Biochemist: The target is a helix-turn-helix transcriptional regulator from Staphylococcaceae: MFKLSNFKYNLRKARKSRKMTQVQLAEKIGASSQVISNLERGYTNPRGQDIERIAHALNYPVNSLISSDIKLDFEPIIFSDKAAFDSLPKSEQKRIYETLQEQADFLVQRAVKNNQPK

The starting antibody Fv, numbered sequentially along each chain, is: VH: EVQLVESGGGLVQPGGSLRLSCAASGFTFSDYDMNWVRQAPGKGLEWVGSILLEFNYYTTHYAESVKGRFTISRDDSKNSLYLQMNSLKTEDTAVYYCARENFDYNEDGNYDLYLDPWGQGTTVTVSS VL: DIVMTQTPLSLSVTPGQPASISCKSSQSVVDDEGDTYLNWVLQKPGQSPQRLIYEGKRRASGVPDRFSGSGSGTDFTLKISRVEAEDVGVYYCMQLYRLATFGQGTKLEIK

In silico complex, binder last:
Amino acid sequence: MFKLSNFKYNLRKARKSRKMTQVQLAEKIGASSQVISNLERGYTNPRGQDIERIAHALNYPVNSLISSDIKLDFEPIIFSDKAAFDSLPKSEQKRIYETLQEQADFLVQRAVKNNQPK
Amino acid sequence: EVQLVESGGGLVQPGGSLRLSCAASGFTFSDYDMNWVRQAPGKGLEWVGSILLEFNYYTTHYAESVKGRFTISRDDSKNSLYLQMNSLKTEDTAVYYCARENFDYNEDGNYDLYLDPWGQGTTVTVSS
Amino acid sequence: DIVMTQTPLSLSVTPGQPASISCKSSQSVVDDEGDTYLNWVLQKPGQSPQRLIYEGKRRASGVPDRFSGSGSGTDFTLKISRVEAEDVGVYYCMQLYRLATFGQGTKLEIK
């Protein structure tokens, strides 16, 4: 069975979207606060029933917690001047990727809203 | 009173086995990850391994130096942590400590992660 | 593994004088939300280790305010503004970001 390597990122994103602390989420599922810390640090991935408990506590779609890495679709982004990008310090490369991610997220949010007439 | 008390240390020959115990009291043992840390004579502290909670399936992690030879387990009903040491080497000679891992949320919105308390230690000597 | 490197490994200080210990990690021990998984641990002669500083800067209960921690990312410092005789022991930095790793220790002695 394949591991859900993205679960830690999906969980943190979902929890923060609900404005919950790790302690608050742990309380809602009846667990020690270390449980959520361990999950978000990637030490473990939850199993089926536990995923459903966490999703219920967050009021969040199970599929969004277990989704495959959608960010892999952005890894093929090829800079037209690759050599210029590669010559930058790692900190500058990181900032460029973060800016690209923010723009992508904004465009997706707009697209989703435009395709939901409600 | 929050306490951890190690036991089971002793003298053992290379290639031998030994089982250490750590008895916990004064807190809800099943709520905390647990760690083993060792200190060879005249040397610094070295992390040995950890064991997580039941909700985390009692997952264990080990330092590379002991992986495959040491096994950590816990019995939450007995408030006890164990270290099974097999295929012992002279370099495993050390004082072995158990330590409780803590995770707190402070009012500044940050998470505090630390080891407290530590036990008194139990001595393992691996020698011909 | 995240390697923790302490300097100096030994320090001899006249009572009342300051002391400073550096700890460098091979990778950041600060996560993308700003939480710092860096601890300082003190082992006094003949005793078990005890926590001293957590989150890189927070003093454990009972630790005098002459102890302070600072730093970020990979570079951390423990300072003692005025060393006292009771401060003798070995000081370790430790990270809990990815498993656990200790520095080599810094032995503090009184001149």

Where is the site?

Structural biologist: It spans target helix residues Q34, V35, N38 and R41, loop residues Y43 and T44, and a basic patch of R12, R15 and K16. All structures and outcomes here come from computation, not from an assay.

Biochemist: What does heavy-chain D33N/Y111V do?

Structural biologist: D33 contacts target Q34 and N38, and Y111 lies against target Q22. The pair is predicted to bind far more tightly and becomes the reference for comparison. N33 keeps the same contacts, while V111 hydrogen-bonds to Q22 through its backbone. Shedding either charge or bulk may help.

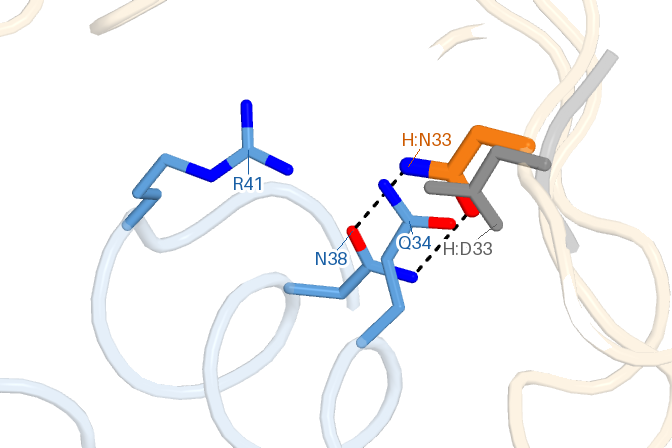
Heavy-chain D33N, old side chain gray and new orange, with target Q34, N38 and R41 in blue. Here and below, any dashes link polar atoms that lie close in one sampled model; only those that persist from model to model count as bonds in the text.

Biochemist: And heavy-chain Y57D/E101L?

Structural biologist: Y57 rests on target R47 and hydrogen-bonds to target D50; E101 bonds to target Q34 and R41. This trial is computed to be strongly unfavorable. D57 forms a salt bridge with R47, which apparently cannot replace the lost side-chain bonds to D50, Q34 and R41.

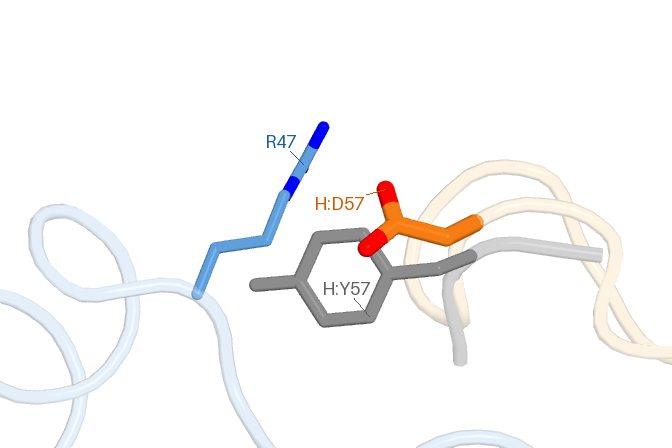
Heavy-chain Y57D beside target R47.

Biochemist: What about heavy-chain L52I/D108S?

Structural biologist: L52 sits against target N38, Y43 and T44, while D108 grazes target T21. The variant is predicted to bind more weakly. Both replacements keep those partners, but heavy-chain L53 and F55 lose some packing, so isoleucine's branching may disturb their loop.

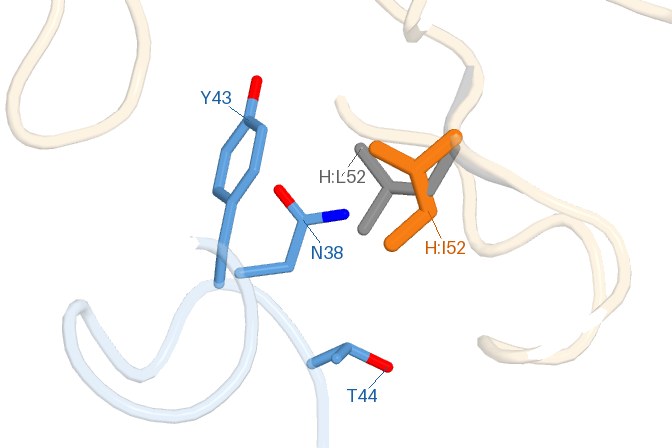
Heavy-chain L52I with target N38, Y43 and T44.

Biochemist: How does heavy-chain L113P fare?

Structural biologist: L113 leans on target R41. The edit is computed to be favorable and joins the reference. Proline only brushes R41, while light-chain L99 gains packing against target Y43. Perhaps proline steadies CDR-H3 in a suitable shape.

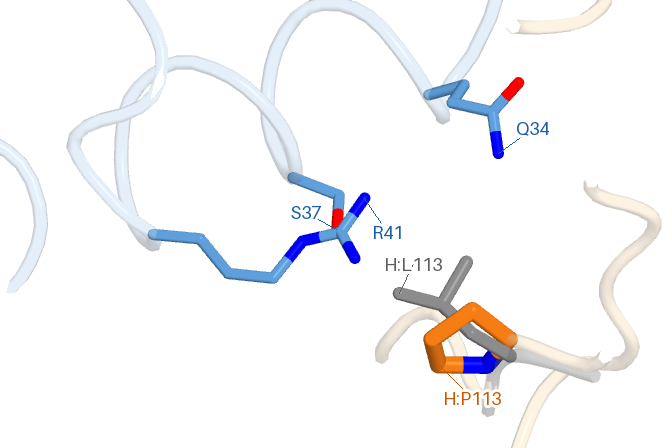
Heavy-chain L113P with target Q34, S37 and R41.

Biochemist: And heavy-chain F103E?

Structural biologist: F103 lies against target Q34. Predicted binding is about the same, so the reference stands. Glutamate keeps that contact and hydrogen-bonds to target S37, a gain that losses elsewhere may cancel.

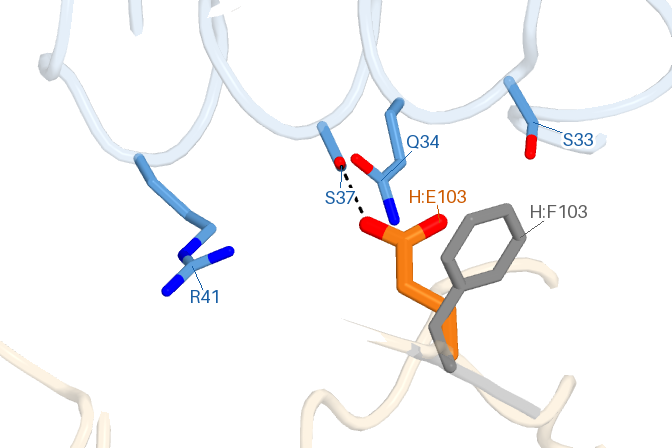
Heavy-chain F103E near target S33, Q34, S37 and R41.

Biochemist: What happens with heavy-chain N110D?

Structural biologist: N110 hydrogen-bonds to the target's R15 and Q22 backbone. The edit is computed to be roughly neutral and is not kept. Aspartate makes salt bridges to target R12, R15 and K16, but the cost of stripping water from these charges may offset their attraction.

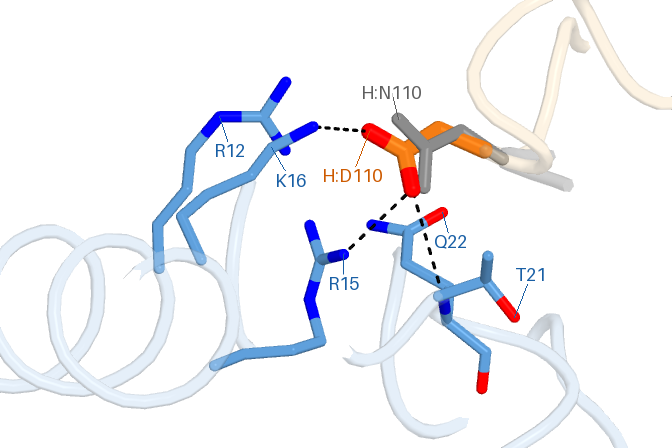
Heavy-chain N110D with target R12, R15, K16 and Q22.

Biochemist: What about heavy-chain Y57D/V111Y/P113Y?

Structural biologist: Y57 contacts target R47 and D50, V111 meets target Q22, S33 and S37, and P113 skims target R41. Together the edits are computed to be unfavorable. D57 loses D50, Y111 packs against Q22 instead of the serines, and Y113 hydrogen-bonds to S37. The lost D50 bond or a bulkier CDR-H3 could be responsible.

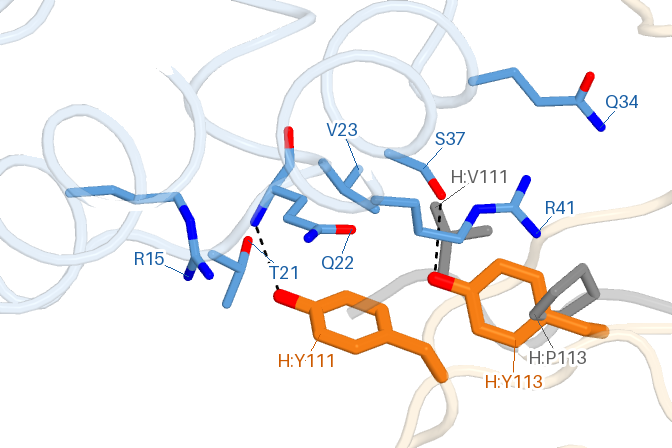
Heavy-chain V111Y/P113Y near target Q22, Q34, S37 and R41.

Biochemist: And heavy-chain F55L/Y105F with light-chain Y37E?

Structural biologist: F55 covers target I29, A31, V35, D50 and R53. Y105 touches target V23 and S33, and Y37 rests on target R41. This design is predicted to bind more tightly and becomes the reference. L55 retains only A31 and V35, F105 keeps its packing without the S33 hydrogen bond, and E37 takes over the R41 salt bridge from heavy-chain E101. That pairing may help, though no edit is tested alone.

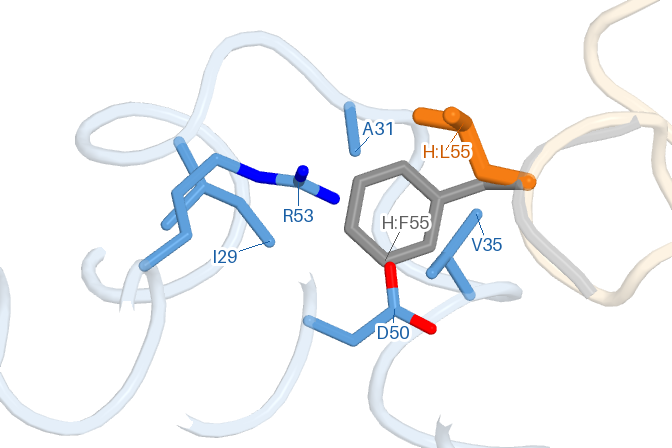
Heavy-chain F55L with target I29, A31, V35, D50 and R53.

Biochemist: How about heavy-chain L52N with light-chain L96I?

Structural biologist: L52 nestles against target N38, Y43 and T44; L96 hardly reaches target R41 and Y43. Weaker binding is predicted. N52 largely withdraws, I96's backbone bonds to R41, and the R41 salt bridge returns from light-chain E37 to heavy-chain E101. Losing leucine's nonpolar packing is a plausible cause.

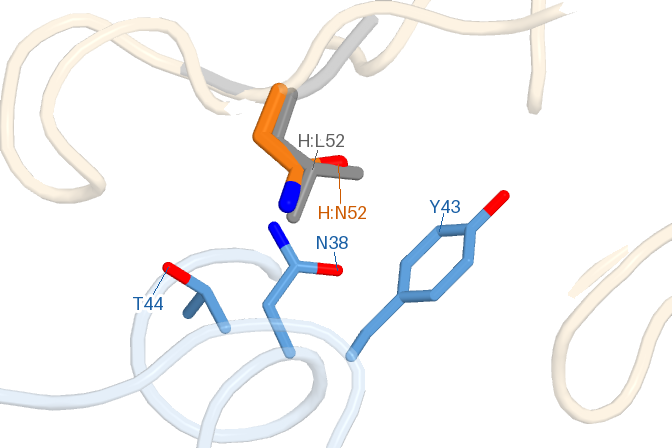
Heavy-chain L52N beside target N38, Y43 and T44.

Biochemist: What does heavy-chain L52I/L53V do?

Structural biologist: L52 has those same partners, and L53 lies on target Q34 and V35. The pair is predicted to bind far more weakly. I52 loses target T44, V53 makes only glancing contact, and heavy-chain D31 and N33 lose backbone hydrogen bonds. Side chains that branch next to the backbone probably fit poorly here.

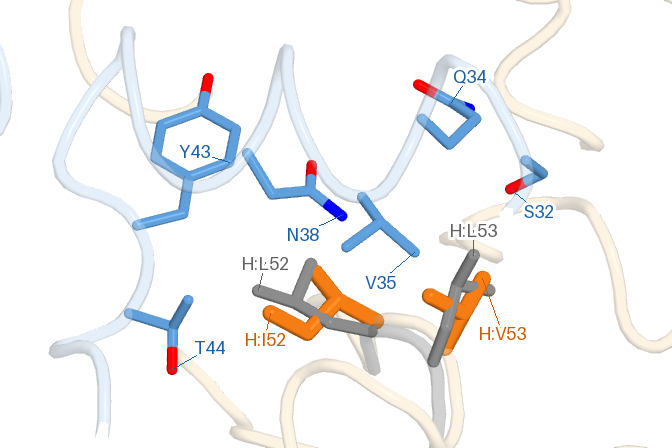
Heavy-chain L52I/L53V with target Q34, V35, N38, Y43 and T44.

Biochemist: And heavy-chain Y57D/N110D with light-chain L99G?

Structural biologist: Y57 engages target R47 and D50, N110 target R15 and Q22, and L99 target Y43. The combination is computed to be unfavorable. D110 pairs with the basic patch, but D57 loses D50 and G99 keeps only its backbone bond. Since N110D alone is neutral on an earlier reference, the other edits are likelier causes.

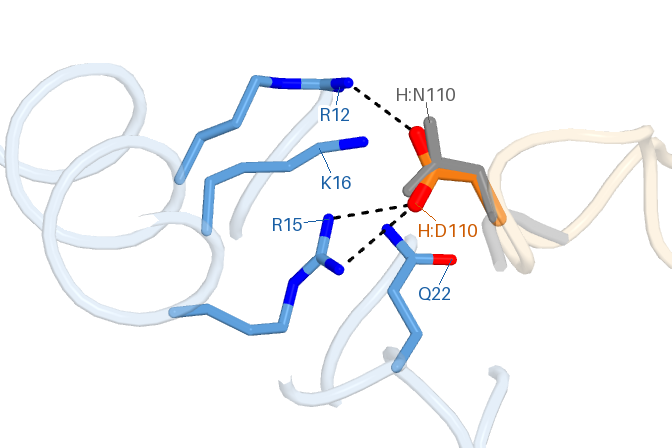
Heavy-chain N110D near target R12, R15, K16 and Q22.

Biochemist: What about heavy-chain D31H/L53Y/E101N?

Structural biologist: D31 contacts target S32, L53 covers target Q34 and V35, and E101's backbone bonds to Q34. Much weaker binding is predicted. The antibody cannot be placed reliably, so contacts offer no explanation.

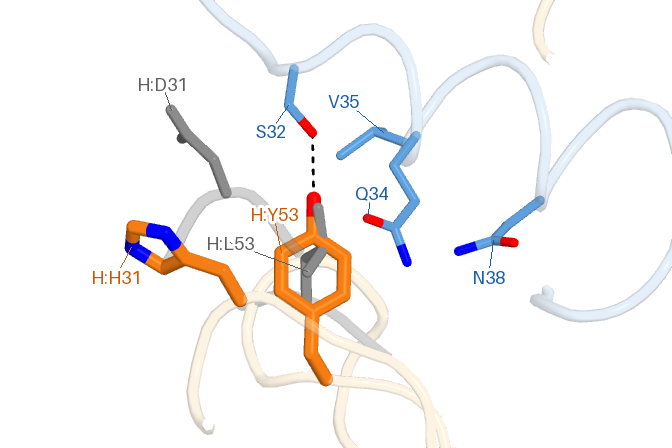
Heavy-chain D31H/L53Y with target S32, Q34, V35 and N38.

Biochemist: How does heavy-chain Y32H/D108F fare?

Structural biologist: Y32 grazes target Q34, and D108's backbone bonds to target K16. Computed binding hardly changes, leaving the reference in place. H32 still grazes Q34 and F108 finds no stable partner, suggesting that both positions are peripheral.

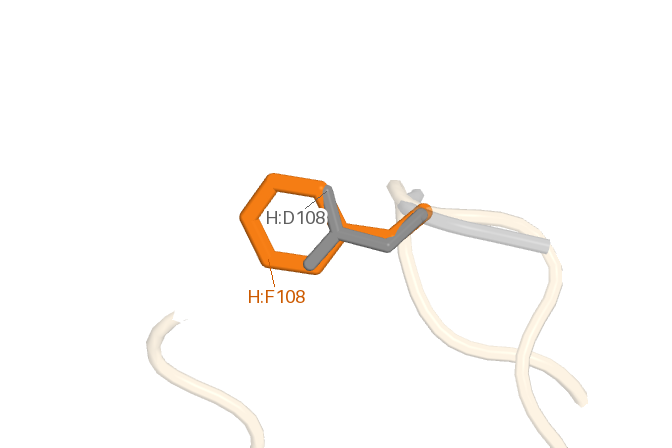
Heavy-chain D108F, with no target residue close enough to draw.

Biochemist: And heavy-chain T59L/G109Q with light-chain L99F?

Structural biologist: T59 hydrogen-bonds to target T44, G109 pairs backbone to backbone with target Q22, and L99 contacts target Y43. This trial is computed to be unfavorable. L59 only packs against T44, Q109 trades Q22 for target T21, and F99 retains Y43. The missing hydrogen bonds may account for it.

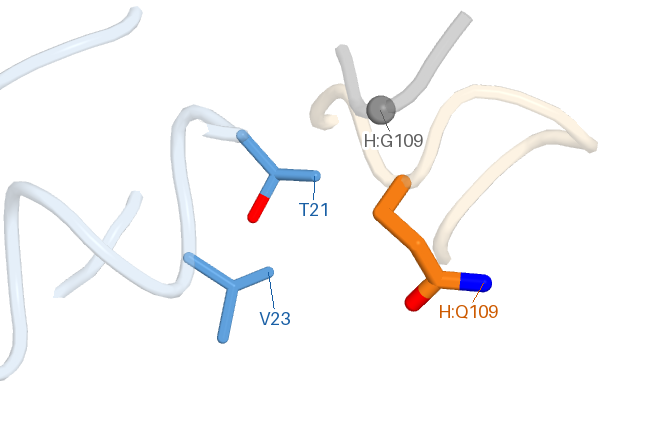
Heavy-chain G109Q beside target T21 and V23.

Biochemist: Which design ranks best overall?

Structural biologist: The one carrying heavy-chain D33N/F55L/Y105F/Y111V/L113P and light-chain Y37E, predicted to bind far more tightly than the start, with a confidently modelled interface: VH: EVQLVESGGGLVQPGGSLRLSCAASGFTFSDYNMNWVRQAPGKGLEWVGSILLELNYYTTHYAESVKGRFTISRDDSKNSLYLQMNSLKTEDTAVYYCARENFDFNEDGNVDPYLDPWGQGTTVTVSS VL: DIVMTQTPLSLSVTPGQPASISCKSSQSVVDDEGDTELNWVLQKPGQSPQRLIYEGKRRASGVPDRFSGSGSGTDFTLKISRVEAEDVGVYYCMQLYRLATFGQGTKLEIK

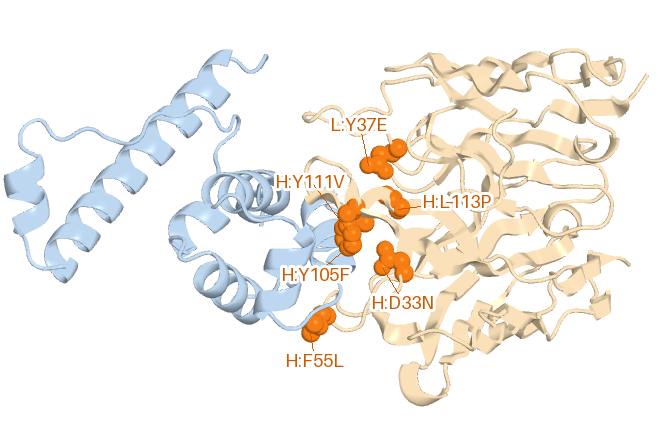
The final complex, target pale blue and binder pale orange, with side chains that differ from the start as orange spheres.

Biochemist: So what does this target want from a binder?

Structural biologist: The predictions favor heavy-chain leucines at 52 and 53 against target Q34, V35, N38, Y43 and T44. Around them, heavy-chain N33, Y57 and T59 combine packing with hydrogen bonds to target N38, D50 and T44, respectively. They also favor heavy-chain proline at 113 and compact valine at 111, with light-chain glutamate at 37 facing target R41 and leucine at 99 on target Y43. Of these, only the proline's benefit is isolated.

They argue against heavy-chain isoleucine or asparagine at 52, valine or tyrosine at 53, aspartate at 57, and replacing E101, although each comes with other edits. Extra salt bridges to the target's basic patch bring no predicted gain by themselves.